# A nanobody against the acidic face of an ATP-cone domain

A glutamate projects from a helix of the ATP-cone domain-containing protein of Candidatus Staskawiczbacteria, placing a negative charge beside leucine, isoleucine and tyrosine side chains. This mixed surface is the target of a nanobody.

Target sequence: MANFVVKKDGTKSTFDIEKMKAGIKAAATEAELSDGEADNIAEEVSNLVTTSIEDQEEVTSSDIREKILSELDISYPIVAESWRSHEESKG

Starting nanobody: QVQLVESGGGLVQVGGSLRLSCVVSGSIDRFGSIGWYRQAPGKRREMVADILFRGPLNYAGSVKGRFTISRDNAKKTSYLQMNNVKPEDTGVYYCRLLGYKIYWGQGTQVTVSS

A model of the two together, with the target as the first chain:
Amino acid sequence: MANFVVKKDGTKSTFDIEKMKAGIKAAATEAELSDGEADNIAEEVSNLVTTSIEDQEEVTSSDIREKILSELDISYPIVAESWRSHEESKG
Amino acid sequence: QVQLVESGGGLVQVGGSLRLSCVVSGSIDRFGSIGWYRQAPGKRREMVADILFRGPLNYAGSVKGRFTISRDNAKKTSYLQMNNVKPEDTGVYYCRLLGYKIYWGQGTQVTVSS
């Protein structure tokens, strides 16, 4: 399991699956999915991403983002689109 | 092409029952959920009930105990059994499928009369 996430500014934080789930849920809600749908997708994608990095002591936030979007593009492209749109609005 | 076609709507008396059907045709790209939404005049479209692929059945509080959602995978059909209907159940009922995107049917009118 990955222990740390290295952010764009070089700082580290502990990997937080609940923060990842919250982000996926927000993207799904923005895509007008129901609460139940958003919860299901967040659980599914976060578990897949967590498994994919479990052997890495450190991962970049960019790597985690790309893994999330890769899973969403495969399974729920409408949520991936919502995620990217949200990032664009934040600059 | 995914298409959703609702049927079974119509006029029903208060306290009566009605069964709606939604047939899904075409190549389903992903099955995330199937459900029923409704829109009364002047109101927003609201969730009535849905079935998540690997999750529970969900119901709006206003229909719990009165409506039952089900599906027949072999027929690619979802059903909404509406019992003990009330005037506030009047509206257009839409079938909705979550696949790679949200797919909507054209809707079927339900009118509850006294």

All structures and binding outcomes here come from computation, and none has been measured. Residues are numbered sequentially along each chain, without an antibody numbering scheme.

The glutamate is target E37. At the start it forms a salt bridge with binder R96 and a hydrogen bond with binder S33, and lies near the like charge of binder D50. Each round edits the running best, and edits carry forward only when they improve on it.

## Around target E37

In round 1, D50E/R96S seems to diminish predicted affinity sharply. Serine at CDR3 position 96 removes the positive partner of target E37, while glutamate at CDR2 position 50 lengthens an acid already close to it. Both changes look electrostatically unfavorable, but the variant has no reliable pose, and their effects cannot be separated.

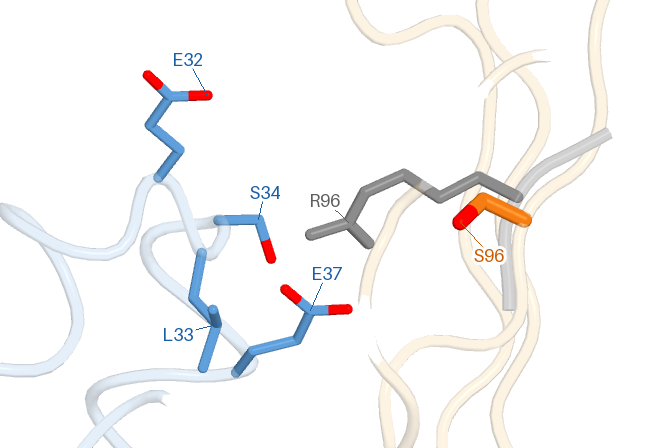
R96S laid onto the earlier pose near target L33 and E37, with the old side chain gray, the new one orange and target residues blue. Throughout, dashed lines are the polar contacts of just the one model drawn; the text counts only contacts that most of the models share.

With F31L/G32T/G55A/L98Y in round 2, the binder is expected to bind far less tightly. Binder L98 had fitted against target L33, E37 and Y76, and the two glycines had grazed target Y76 and N40. Added bulk may crowd these places, although no dependable complex emerges to show it.

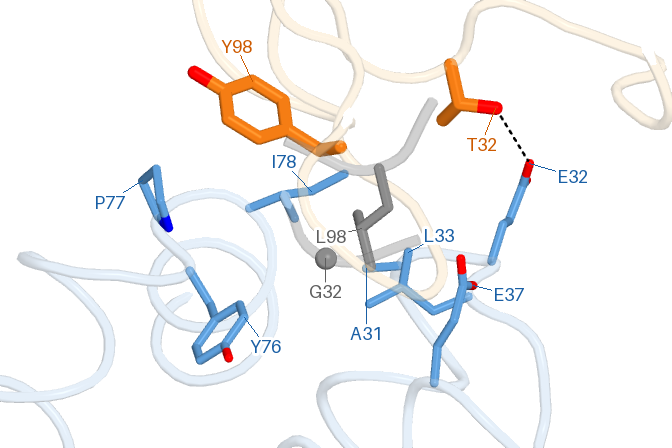
L98Y and G32T beside target L33, E37 and Y76.

Per the run, F31L/L52T in round 3 appears neutral for predicted binding. CDR2 position 52 trades packing against target E37 for contact with N40 and a hydrogen bond to E44, perhaps an even exchange. Binder R30 gains a salt bridge to target E71, while binder position 31 still has no steady contact. The starting design remains the running best.

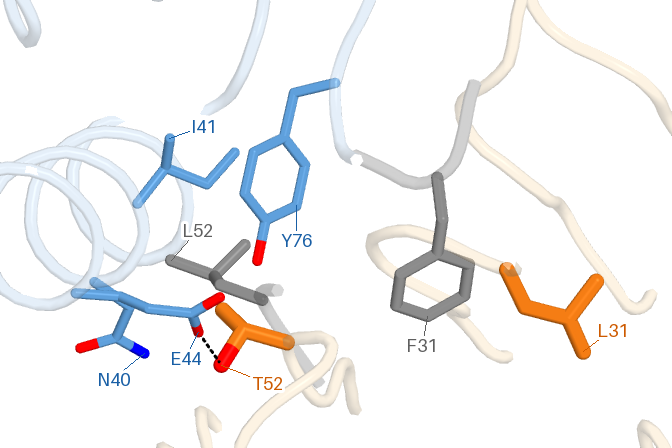
L52T and F31L near target N40, E44 and Y76, with the old binder laid onto the new pose.

In round 4, D50E/L52I/L98P/Y100L seems to weaken modelled affinity greatly. The first three positions surround target E37, and binder Y100 had rested on target P77. Proline could distort CDR3, but the variant cannot be placed with confidence, so the cause stays open.

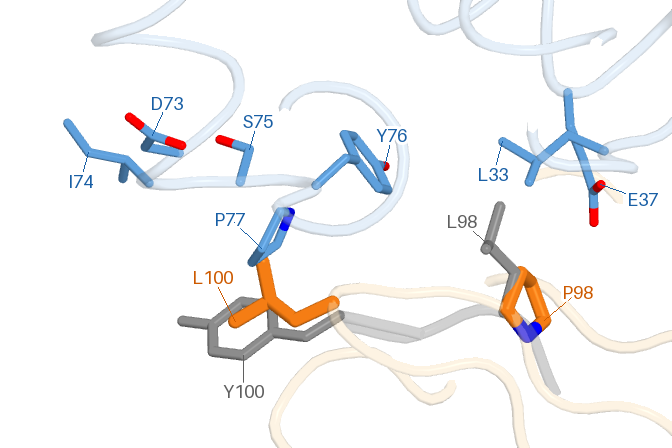
Y100L and L98P laid onto the earlier pose, with target L33, E37, Y76 and P77.

## The target's I74 to I78 stretch and the neighboring helix

With R30T/G99F in round 5, the binder is expected to bind more tightly. CDR1 position 30 gives up its contact with target S75. In CDR3, where glycine had no steady contact, F99 lies against target S75 and P77 and forms a backbone-to-backbone hydrogen bond with I78. Binder R54 also engages target E44, while binder S33 loses its bond to E37. The new CDR3 attachment may help, though neither edit is tested alone. Both carry forward.

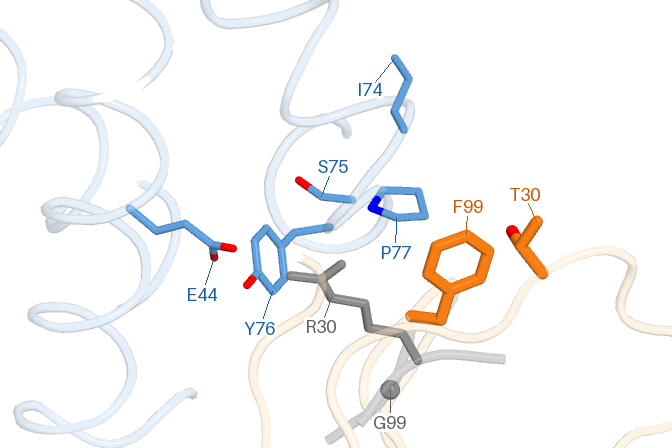
G99F and R30T beside target S75, Y76 and P77.

Per the run, L52F/K101G in round 6 appears to boost predicted binding. Binder L52 had been touching target N40 and E44, whereas phenylalanine spans E37, N40, I41 and Y76, plausibly covering more nonpolar surface. Binder position 101 only brushes target I78 before and after. The binder's framework Y37 gains a hydrogen bond to target E37, and binder D50 no longer sits close to that charge. Both edits join the running best.

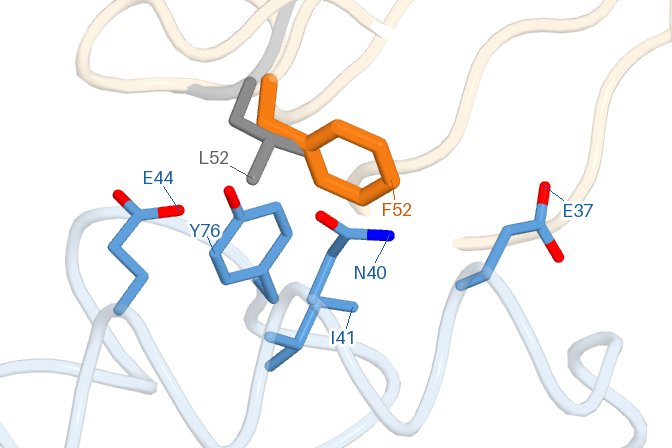
L52F among target E37, N40, I41, E44 and Y76.

In round 7, L98I seems to enhance computed affinity, and it is kept. Either side chain at this CDR3 position rests against target L33 and E37, and binder I102 loses its contact with target I78. The contacts do not explain the gain, although isoleucine's branch near the backbone might suit the loop's shape.

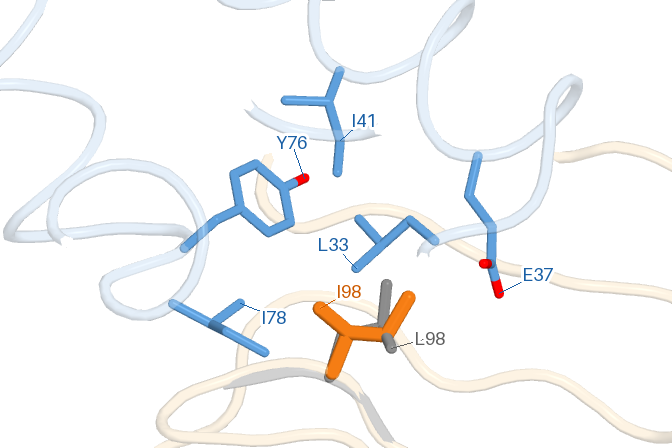
L98I beside target L33, E37 and I78.

With P56S/F99N in round 8, the binder is expected to bind about as tightly. Binder N99 loses the ring's packing against target S75 and P77 but retains the backbone bond to I78. In CDR2, S56 just reaches target E44, and binder T30 gains a hydrogen bond to the target's I74 backbone. The edits are not carried forward.

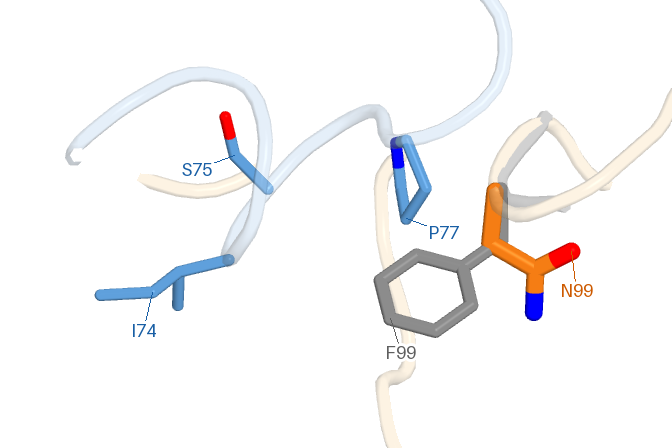
F99N near target I74, S75 and P77.

Per the run, F99N alone in round 9 appears neutral for modelled binding and is also set aside. Again the ring contacts go and the backbone bond stays, while binder I102 regains target I78. This suggests that position 99 contributes more through its main chain than through an aromatic side chain.

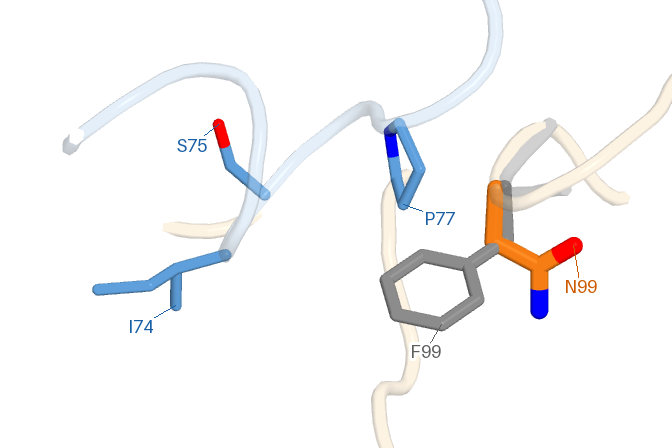
The single edit F99N, with target I74, S75 and P77.

## The CDR2 and CDR3 contact surfaces

In round 10, F52Y/R54L/N58D/F99T seems to diminish predicted affinity severely. Binder Y52 hydrogen bonds to target N40 but leaves E37 and Y76. Binder L54 keeps arginine's contacts with target E44 and L48 but cannot replace its salt bridge to E71. Binder D58 and T99 preserve the hydrogen bonds at their positions. Removing a positive charge and adding a negative one probably suits this acidic surface poorly.

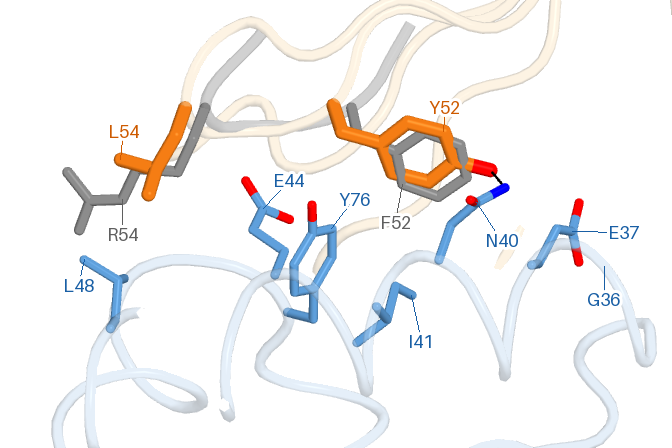
F52Y and R54L along target E37, N40, E44 and L48.

With G32L/R54S/R96Q/F99W in round 11, the binder is expected to bind much less tightly. The arginines that paired with target E71 and E37 both disappear, and larger side chains arrive near target S75. Lost charge pairing is a reasonable explanation, but there is no trustworthy pose to check it against.

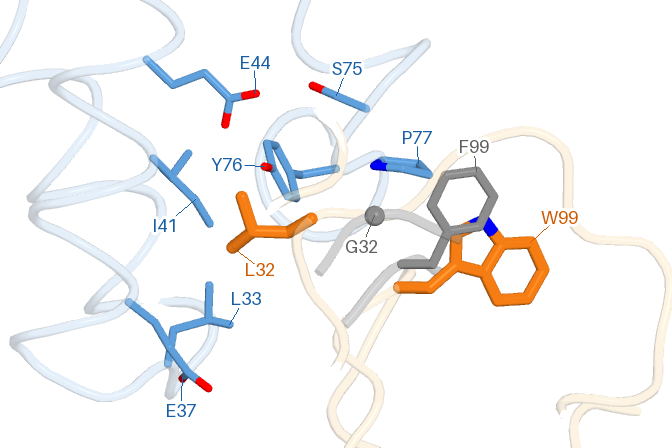
F99W and G32L laid onto the earlier pose near target S75, Y76 and P77.

Per the run, F53L/Y100K in round 12 appears to compromise predicted binding badly. Binder F53 had covered target I74, S75 and Y76, with a backbone hydrogen bond to Y76, and binder Y100 had leaned on target P77. The replacements may cover this stretch less well, though their arrangement is unresolved.

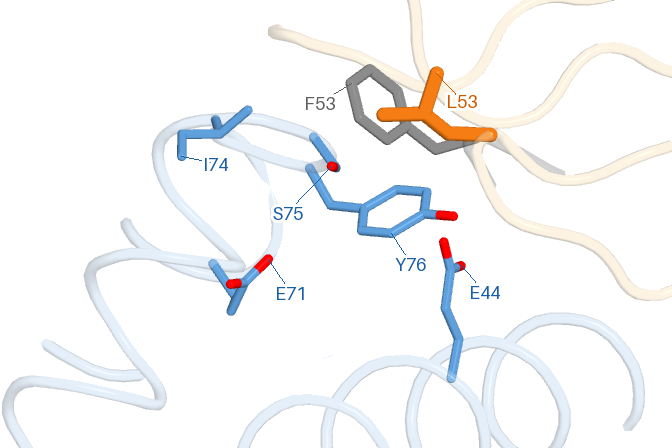
F53L beside target I74, S75 and Y76.

In round 13, F53L/N58F/R96K/G101L seems to reduce modelled affinity greatly. Binder L53 only skims target E44 and S75, and neighboring binder R54 lets go of E44. Binder F58 touches target N40 without the former hydrogen bond, while K96 keeps the salt bridge to target E37 and L101 stays peripheral. F53L is shared with the previous round, which casts suspicion on it without isolating it.

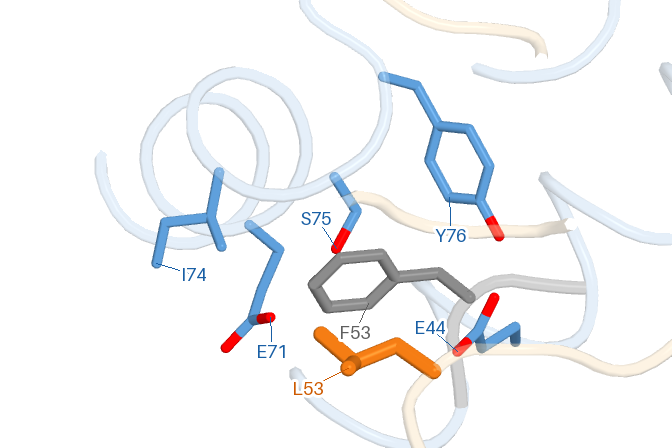
F53L with target E44, I74, S75 and Y76.

With I98F/I102T in round 14, the binder is expected to bind far more weakly. Both CDR3 isoleucines had pressed against target L33, with I98 also meeting target E37 and I102 meeting E32. A ring may be too bulky at one position, or threonine too small and polar at the other, but no convincing pose is found. The running best is still that of round 7.

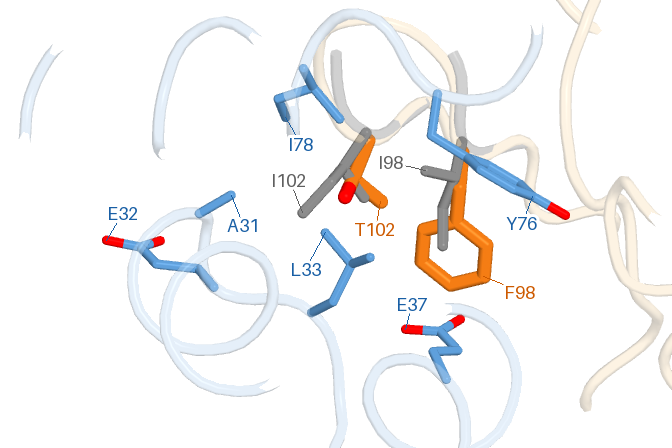
I98F and I102T laid onto the earlier pose around target E32, L33 and E37.

## Beside target Y76 and P77

Per the run, S33A/P56S/F99T/Y100S in round 15 appears to strengthen predicted binding. In CDR1, A33 settles against target Y76, which serine had scarcely reached. Binder T99 keeps the backbone bond to target I78, S100 still meets target P77, and S56 lightly touches target N40 and E44.

Binder T30 now lies against target I74 and S75 and hydrogen bonds to the I74 backbone, although binder F52 loses target Y76 and I102 loses target E32. Smaller side chains may let CDR1 approach more closely, but no single edit can take the credit. All four carry forward.

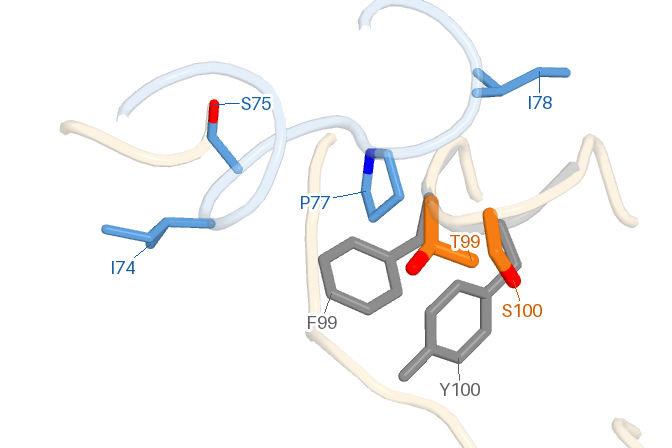
F99T and Y100S beside target S75, P77 and I78.

## Between target E44 and E71

In round 16, R54N seems to diminish computed affinity. Asparagine in CDR2 keeps the backbone hydrogen bond and packing at target E44, but loses L48 and the salt bridge to E71. Because the edit stands alone, arginine's reach, its charge or both are likely to matter.

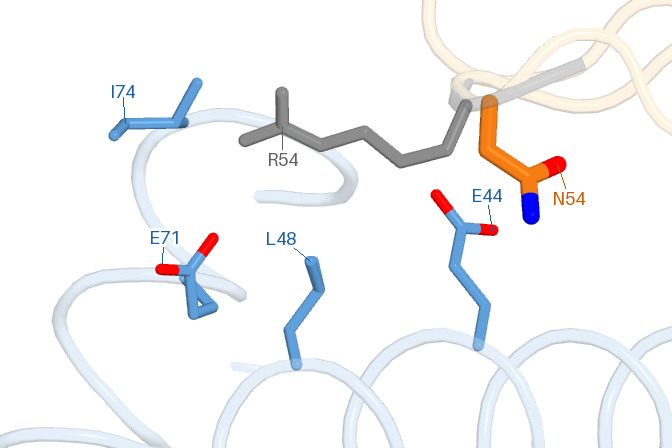
R54N among target E44, L48 and E71.

With F52T/F53V/R54Y/S100L in round 17, the binder is expected to bind far less tightly. Binder T52 leaves target E37, N40 and I41 for E44, and V53 loses target I74. Binder Y54 hydrogen bonds to target S75 but forfeits the E71 salt bridge, while L100 stays on target P77. Binder Y37 and I98 also lose target E37, suggesting that the new polar contacts do not repay a wider loss of fit.

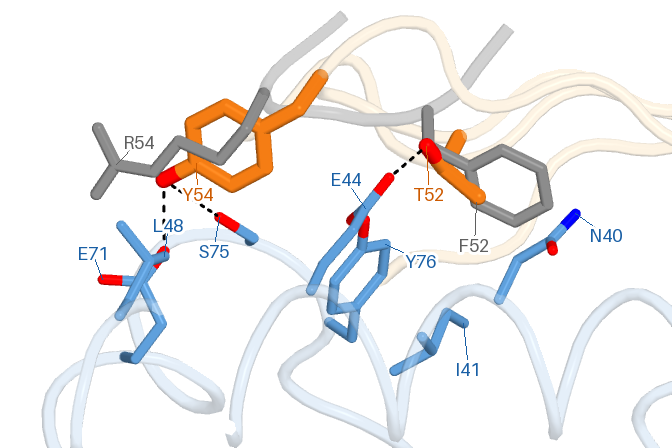
R54Y and F52T with target N40, E44, E71 and S75.

## CDR3 against target L33 and E37

Per the run, R96G in round 18 appears to compromise modelled binding severely. The salt bridge to target E37 vanishes, and glycine makes no lasting contact. Binder D50 is no longer near E37 and binder F52 regains target Y76, yet these changes do not compensate. This single edit is the clearest support for the charge pair, although glycine may also loosen the loop.

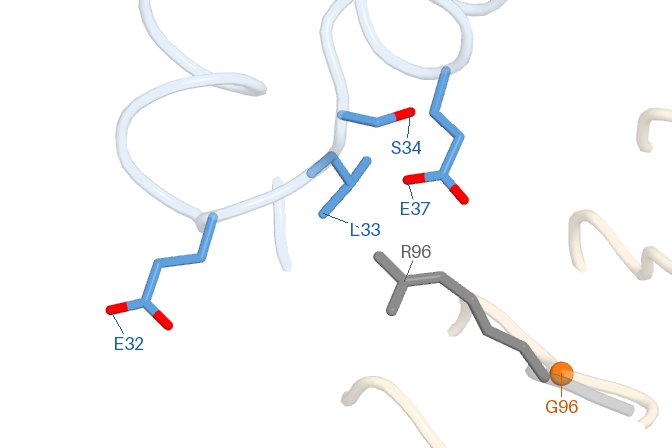
R96G near target L33, S34 and E37.

In round 19, I102R seems to lower predicted affinity steeply. Binder I102 had nestled against target L33 and I78, and the arginine variant has no well-defined pose. A long, charged side chain probably fits this nonpolar patch poorly, even with target E32 nearby.

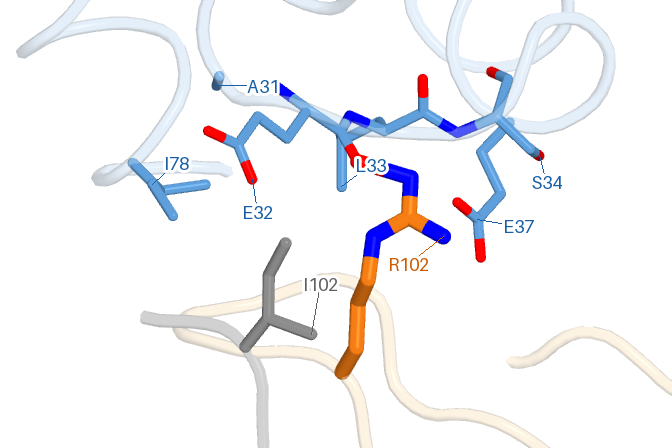
I102R beside target E32, L33 and I78.

## The whole interface

The best design overall comes from round 15 and carries R30T/S33A/L52F/P56S/L98I/G99T/Y100S/K101G relative to the start. It is predicted to bind far better than the starting nanobody, with a confidently modelled interface.

Final nanobody: QVQLVESGGGLVQVGGSLRLSCVVSGSIDTFGAIGWYRQAPGKRREMVADIFFRGSLNYAGSVKGRFTISRDNAKKTSYLQMNNVKPEDTGVYYCRLITSGIYWGQGTQVTVSS

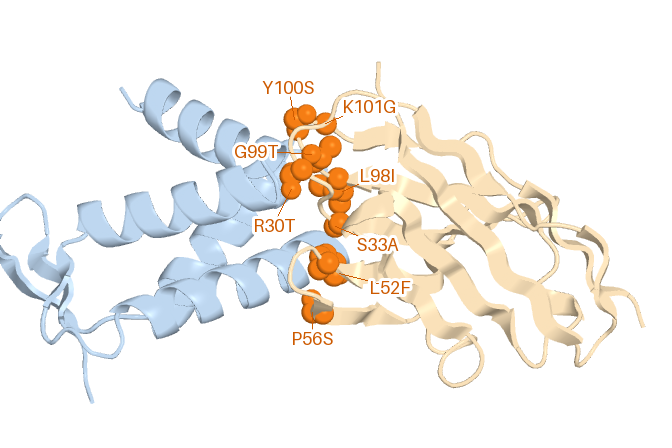
The final complex, with the target pale blue, the binder pale orange and side chains that differ from the start as orange spheres.

The predictions favor positive charge where it meets a specific acid: binder R96 at target E37 and binder R54 at target E71. They favor isoleucine at binder positions 98 and 102, against target L33. Phenylalanines at binder positions 52 and 53 appear to suit the target's helix and its I74 to Y76 stretch, although that evidence comes from combined edits. Small side chains serve at binder positions 30, 33, 99 and 100, with position 99 holding target I78 through its backbone.

The predictions disfavor removing either arginine or placing an arginine at binder position 102. Less certainly, they argue against shrinking the CDR2 rings or putting an aromatic residue or proline at binder position 98.